# Reshaping a minibinder for a cyclophilin-like protein

The target is a cyclophilin-like domain-containing protein from Enterobacterales: MKLKITINDNVLTATLNGSQASREFAGLLPLTLQLSDYAGEEKIGDLPARLSTADSPVGSAASKGDIMVFLPWGNLAIFYQAHGYVDGLIPLGRLDEPDALPLQPSSYPARFELAAAASLGSD

The starting design is a helical minibinder of 79 residues: QKKLRWEDLSPELQELLEEIIESDLSQEELRELNRELIERYPEESKAIMRVLRIVAANPGDPEAAKRKIEEFFREAARR

Predicted structure:
Amino acid sequence: MKLKITINDNVLTATLNGSQASREFAGLLPLTLQLSDYAGEEKIGDLPARLSTADSPVGSAASKGDIMVFLPWGNLAIFYQAHGYVDGLIPLGRLDEPDALPLQPSSYPARFELAAAASLGSD
Amino acid sequence: QKKLRWEDLSPELQELLEEIIESDLSQEELRELNRELIERYPEESKAIMRVLRIVAANPGDPEAAKRKIEEFFREAARR
């Protein structure tokens, strides 16, 4: 399942892993999040709903480009650096081109849409 | 920084993190404290993030959080 992520004039794509959590995340789309920098390793934003992780690992490590949710705080995280294993870090998918993620320190809006439904976010 | 080791953190930060590990902070308090500490200690931000995420992931169980934090630093030091 493919996503389109629009950040200002930049358009990125991502691929979801097909877990229950990733399918439920897809069900929230279209969604605009304010992404903020976190520790020089990630861009984070709050999700409006809790995801079910029954078929996910208890936790995970992350690599550059990974898209995850941190369950204790309910935030989406897009990694641009590696992160060691931690409980509660649940994989959803990854950016197709990790280097395309804007790394400016200021927060920015990011619009997430299913790739086949990119124009349906007219609400 | 190639290795992330507890011993490389300033003594002040070590003491603060130990207090946080033993504390009963809410998720909202942990999240705010994490943000504040990363801004205050930018060169140690990775260690701060790891510790507070482990604490957040083990709510109400400081002994489990402590063991997992110690294991994390032990593993990092062996590399």

The target's site combines an aromatic patch (Y38, F70 and W73), acidic strand residues (E41, E42 and D46) and a loop running from H83 to G88. From the binder's second helix, Q27, R31 and N34 gather around the target's W73. The third helix presents K46 and R50 to the target's E41 and R53 to its E42, while K68 on the fourth pairs with the target's D87.

All structures and binding effects here are computed, and none comes from an experiment.

## 1. Q27W

Q27W is expected to reduce affinity sharply. The original glutamine, on helix 2, lies against the target's W73 and hydrogen-bonds to it. With tryptophan, no reliable binding arrangement emerges, perhaps because the bulky ring cannot fit where the slim amide does.

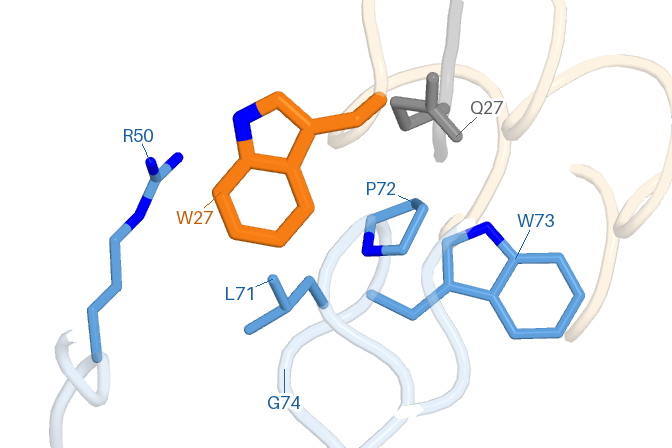
Q27W, with the old side chain in gray, the new one in orange, and target residues including P72, W73 and G74 in blue. Throughout, dashed lines are the polar contacts of just the one model drawn; a bond that most other predictions lack is treated as absent in the text.

## 2. L30F/R31Q/A56I

L30F/R31Q/A56I brings a large predicted loss. In the starting binder, L30 grazes the target's W73, R31 forms a salt bridge with its D46, and A56 nestles against its F70, P72 and W73. The candidate cannot be placed with confidence. Lost charge pairing and crowding are both plausible causes.

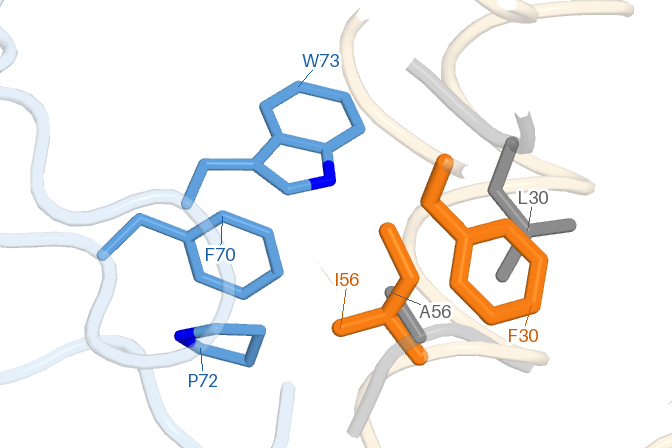
A56I and L30F beside the target's F70, P72 and W73.

## 3. K46E/I54V/A57L

The calculation strongly disfavors K46E/I54V/A57L, all on helix 3. Before the changes, K46 pairs with the target's E41, I54 brushes its V86, and A57 rests on its D87. The new geometry is uncertain, but glutamate could repel E41, and leucine might crowd the loop.

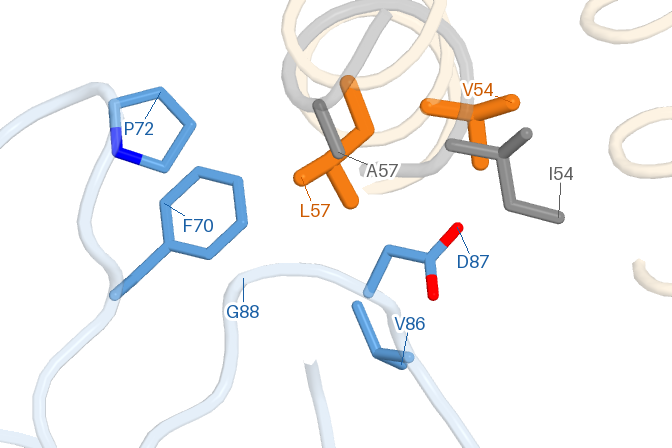
A57L and I54V near the target's P72, V86 and D87.

## 4. R53N

R53N is predicted to be neutral, so the starting design stays. The helix 3 arginine lies across the target's Y38 and F70, makes a salt bridge to E42 and hydrogen-bonds to H83. Asparagine offers just a hydrogen bond to Y38 and contact with F70, suggesting that arginine's rich network brings little net benefit.

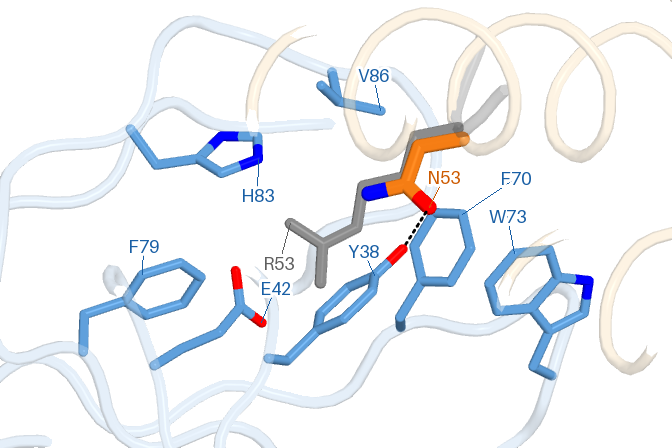
R53N among the target's Y38, E42, F70 and H83.

## 5. N34S

N34S is expected to enhance affinity and becomes the best design so far. On helix 2, serine keeps asparagine's hydrogen bond to the target's Y38 while pressing less on Y38 and W73. The binder's R53 now reaches W73, so the shorter side chain may let its neighbors settle onto the aromatic patch.

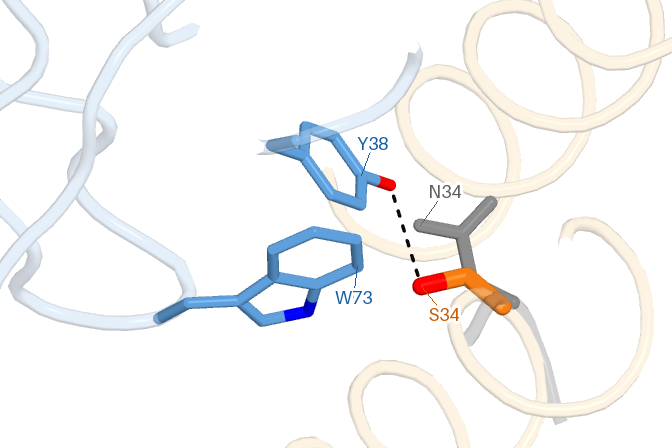
N34S next to the target's Y38 and W73.

## 6. R31K/M49F/R53Y

Adding R31K/M49F/R53Y gives a predicted loss. Lysine preserves the contacts with the target's D46 and W73. Phenylalanine stays on the target's Y38 and A39 but exchanges E41 and H83 for E42. Tyrosine keeps the aromatic contacts, replaces the E42 salt bridge with a hydrogen bond and loses the bond to H83. Two rigid rings a helical turn apart may be hard to accommodate.

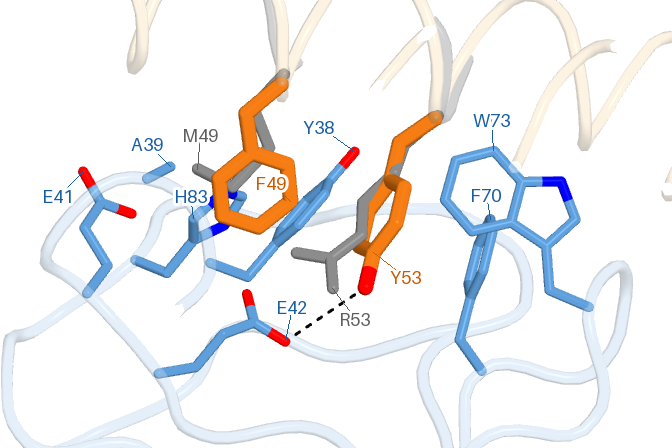
R53Y and M49F with the target's Y38, A39, E42 and F70.

## 7. L33K

L33K leaves predicted affinity essentially unchanged and is not kept. Neither side chain at this helix 2 position makes a lasting contact with the target, which probably explains why the added charge is tolerated.

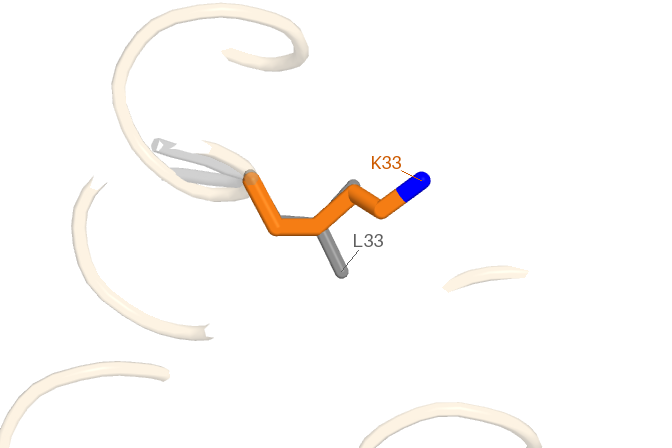
L33K, with no target residue close enough to draw.

## 8. Q27L/S45F/A56Y

Q27L/S45F/A56Y is predicted to be highly deleterious. Leucine cannot reproduce glutamine's hydrogen bond to the target's W73. Large rings also replace the binder's S45, which touches the target's A39, and A56, which touches its F70 and W73. Crowding seems likely, although there is no dependable model of the complex to confirm it.

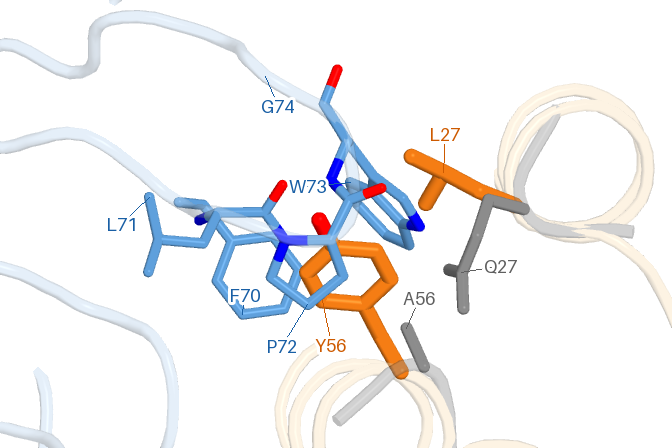
A56Y and Q27L, superimposed on the earlier design's pose, near the target's F70, P72 and W73.

## 9. M49A

The calculation favors M49A, which joins N34S in the best design so far. Methionine stretches from helix 3 across the target's Y38, A39, E41 and H83, whereas alanine touches only Y38. Contacts alone do not explain the predicted gain. Possibly, fitting a long, flexible side chain here costs more than its contacts return.

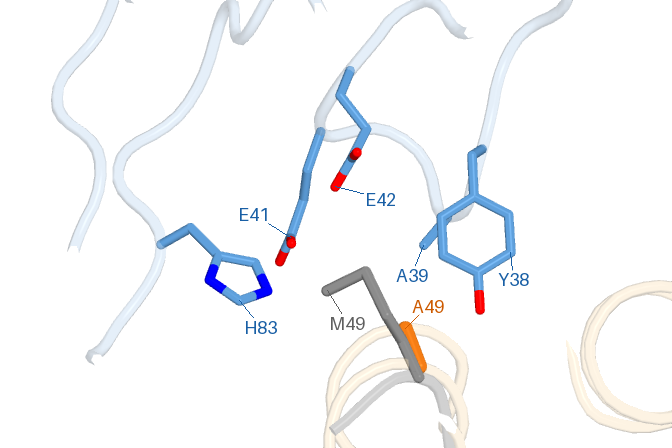
M49A facing the target's Y38, A39, E41 and H83.

## 10. S45R

S45R comes out neutral in the calculation and is not carried forward. Like serine, the helix 3 arginine rests against the target's A39, and it adds a hydrogen bond to that residue's backbone. Such a bond may be worth little when water can serve the same groups.

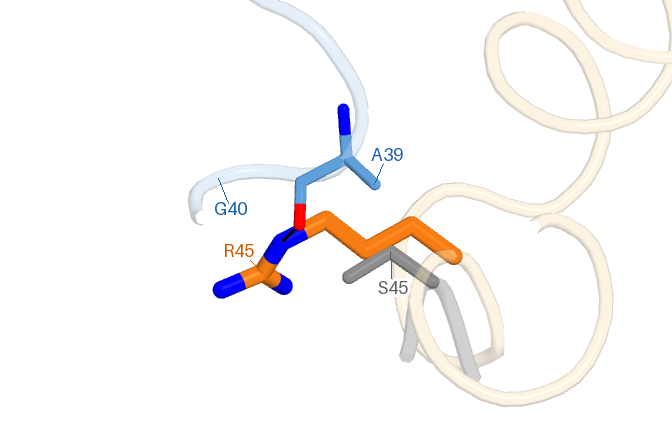
S45R alongside the target's A39 and G40.

## 11. S34D/R53P/A56G

A large loss is predicted for S34D/R53P/A56G. Aspartate still hydrogen-bonds to the target's Y38, but proline gives up arginine's links to Y38, E42 and H83, and glycine loses alanine's hold on F70 and W73. The binder's I38 and S45 also leave the target's A39. Proline and glycine both tend to destabilize helices, so helix 3 itself may suffer.

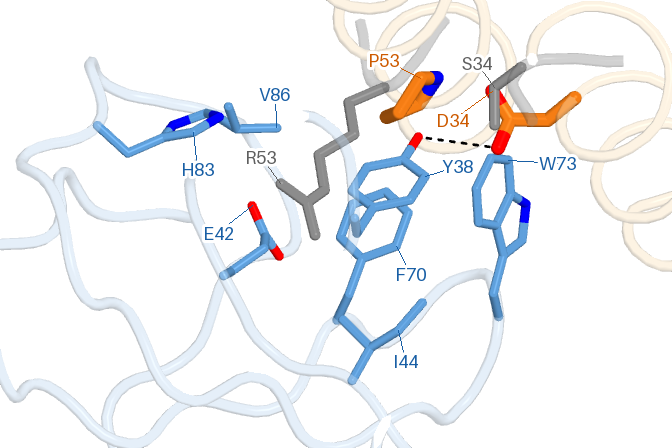
R53P and S34D amid the target's Y38, E42, F70 and W73.

## 12. R31N/S34E/R50Y

R31N/S34E/R50Y is expected to reduce affinity greatly. It removes the arginines that pair with the target's D46 and E41 and puts an acid beside its Y38. No trustworthy pose results, plausibly because this shift toward negative charge suits an acidic site poorly.

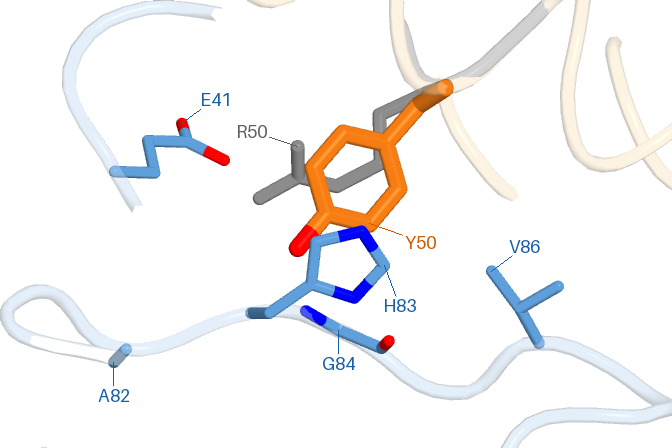
R50Y, overlaid on the earlier design's pose, near the target's E41, H83 and G84.

## 13. A57G

With A57G, predicted affinity holds about level, and alanine stays. The methyl group leans on the target's D87, while glycine only skims F70, P72 and D87. Alanine's contact appears to contribute little.

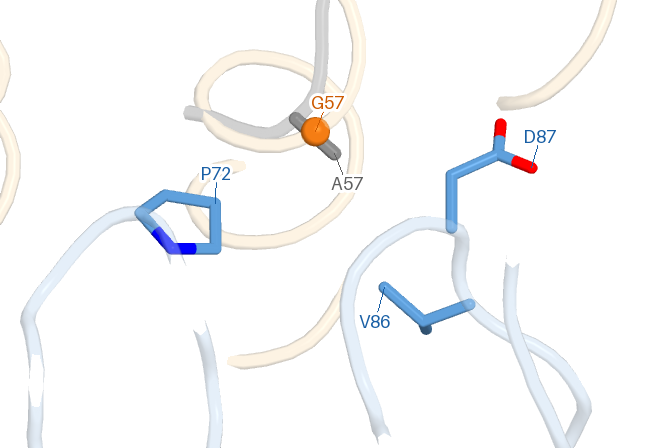
A57G by the target's P72, V86 and D87.

## 14. S45W

S45W is disfavored by the calculation. Tryptophan extends serine's contact with the target's A39 to G40, but the binder's neighboring K46 no longer lies against the target's E41. The ring may disturb more than it adds.

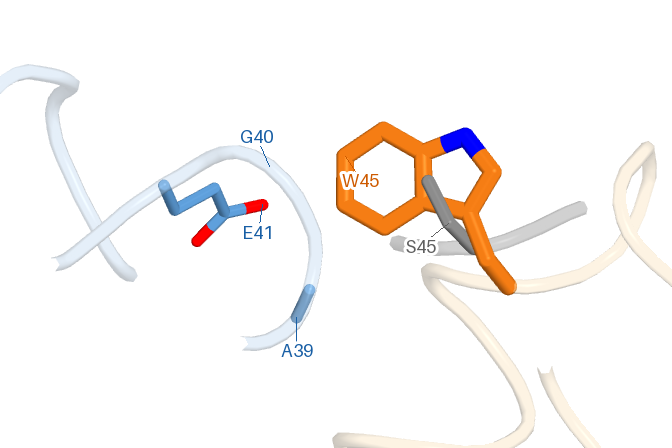
S45W with the target's A39, G40 and E41.

## 15. L52M/R53Q/A57S

L52M/R53Q/A57S yields a large predicted gain and becomes the best design so far. Position 52, on helix 3, only grazes the target's W73 before and after. Glutamine stays on the target's F70 and W73 but releases Y38, E42 and H83, and serine adds a hydrogen bond to the backbone of its D87.

Elsewhere, the binder's R50 gains a salt bridge to the target's E42, and its F72 reaches the target's G84. The binder's Q27 and S34 lose their packing against the target's P72 and Y38, respectively. Removing one arginine may free E42 for another, though no single change can be given the credit.

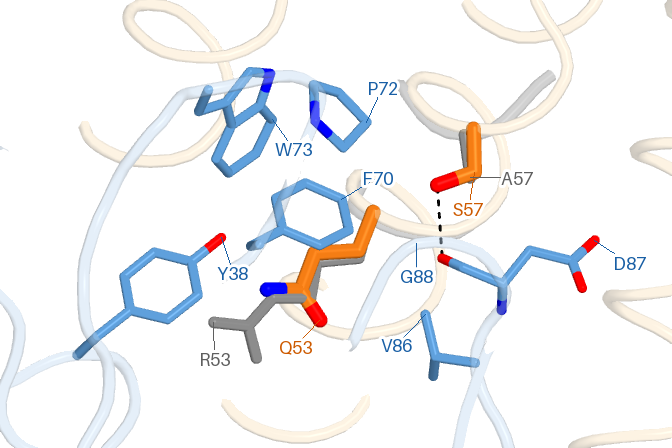
R53Q and A57S against the target's F70, W73 and D87.

## 16. Q53H

Q53H is predicted to be strongly deleterious. Histidine keeps glutamine's contacts, adds the target's Y38 and H83, and hydrogen-bonds to the latter. Meanwhile, the binder's R50, A56 and F72 lose the target's E42, P72 and G84, respectively. The ring seems to win local contacts at the expense of the wider fit.

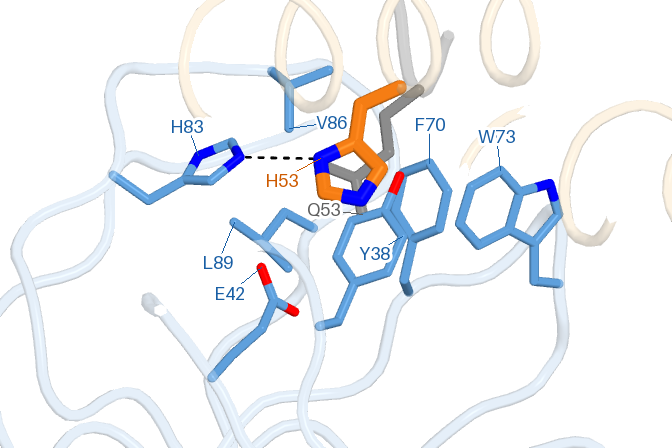
Q53H surrounded by the target's Y38, F70, W73 and H83.

## 17. S45R/Q53H/R79Q

S45R/Q53H/R79Q is expected to reduce affinity. Arginine again bonds to the backbone of the target's A39, histidine again engages its Y38 and H83, and the binder's terminal residue 79 makes no stable contact either way. The binder's R35 gains a hydrogen bond to the target's S36. However, the binder's R50 loses its bonds to the target's E42 and H83, and F72 leaves the target's G84, an echo of the previous candidate that points to histidine.

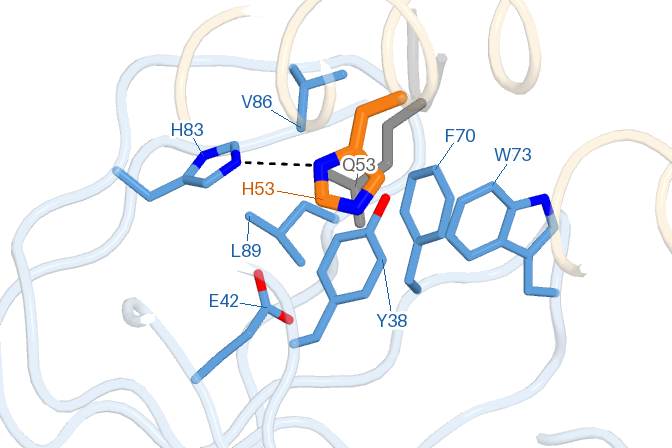
Q53H in this combination, near the target's Y38, E42 and H83.

## 18. A56I/S57E/N58A

The calculation heavily disfavors A56I/S57E/N58A. Isoleucine adds bulk where alanine fits against the target's F70, P72 and W73. Glutamate brings negative charge to where serine bonds with the target's D87, a residue that the binder's loop residue N58 only brushes. The complex cannot be modelled reliably, so crowding and repulsion remain inferences.

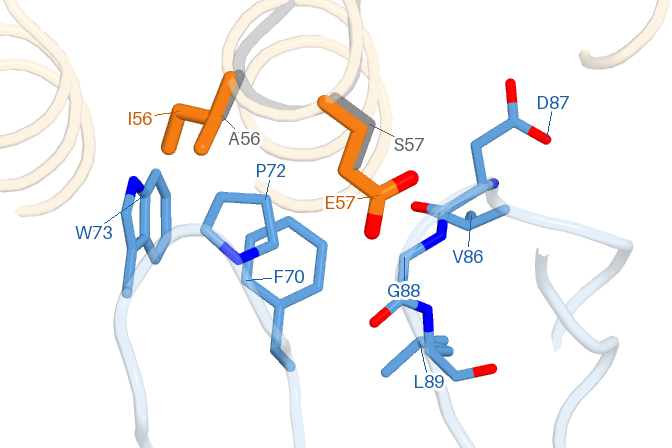
S57E and A56I, placed on the earlier design's pose, beside the target's F70, P72, W73 and D87.

## 19. S45V/S57V/F72Y

S45V/S57V/F72Y produces a large predicted loss. The binder's V45 still touches the target's A39. V57 contacts the target's F70, P72 and D87 without serine's hydrogen bond, and Y72, on helix 4, loses the target's G84 and V86. Binder-to-target salt bridges also shift, as K46–E41 forms while R50–E42 and K68–D87 disappear. A loosened grip on the target's loop is a reasonable explanation.

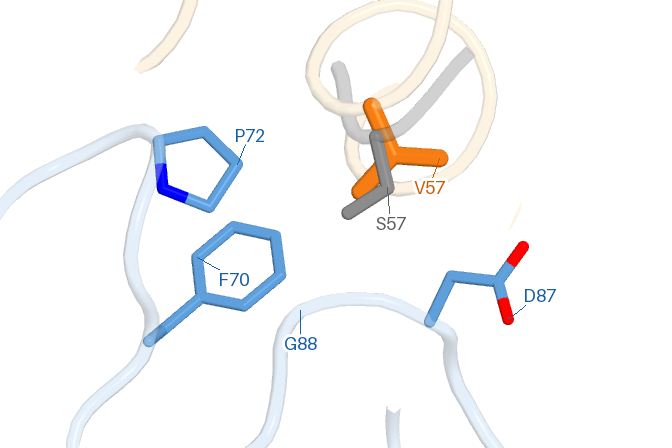
S57V near the target's F70, P72, D87 and G88.

## What this target wants from a binder

The best design overall is candidate 15, which carries N34S/M49A/L52M/R53Q/A57S. Its interface is modelled with confidence, and it represents a large predicted gain over the start.

Its sequence is: QKKLRWEDLSPELQELLEEIIESDLSQEELRELSRELIERYPEESKAIARVMQIVASNPGDPEAAKRKIEEFFREAARR

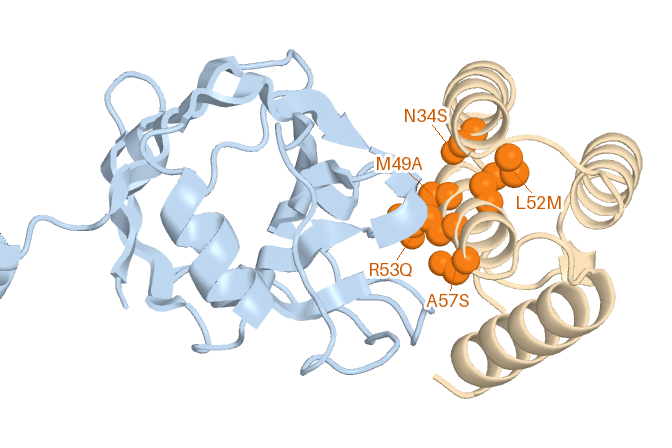
The final complex, with the target in pale blue, the binder in pale orange and side chains that differ from the start as orange spheres.

The predictions favor compact side chains against the target's aromatic patch. The clearest evidence is for serine at binder position 34 and alanine at 49, both facing the target's Y38 and each beneficial as a single change. Glutamines at 27 and 53 and alanine at 56 cover the target's W73, with the latter two also on F70. Every replacement of the binder's A56 is strongly disfavored, though always alongside other changes.

Around that patch, the favored design meets acids with positive charges: the binder's R31 pairs with the target's D46, R50 with E41 and E42, and K68 with D87, while K46 lies against E41. It holds the target's loop with a small hydrogen-bonding serine at binder position 57 and the hydrophobic I54 and F72. Support for these choices comes from contacts and combined changes, so their individual worth is less certain.

The predictions argue against tryptophan at binder position 27 or 45 and histidine at 53. More tentatively, they discourage new acids facing the site, helix breakers at 53 and 56, and larger side chains at 56 and 57. On this surface, extra contacts do not reliably improve predicted affinity, so a side chain is best judged together with what its neighbors gain or lose.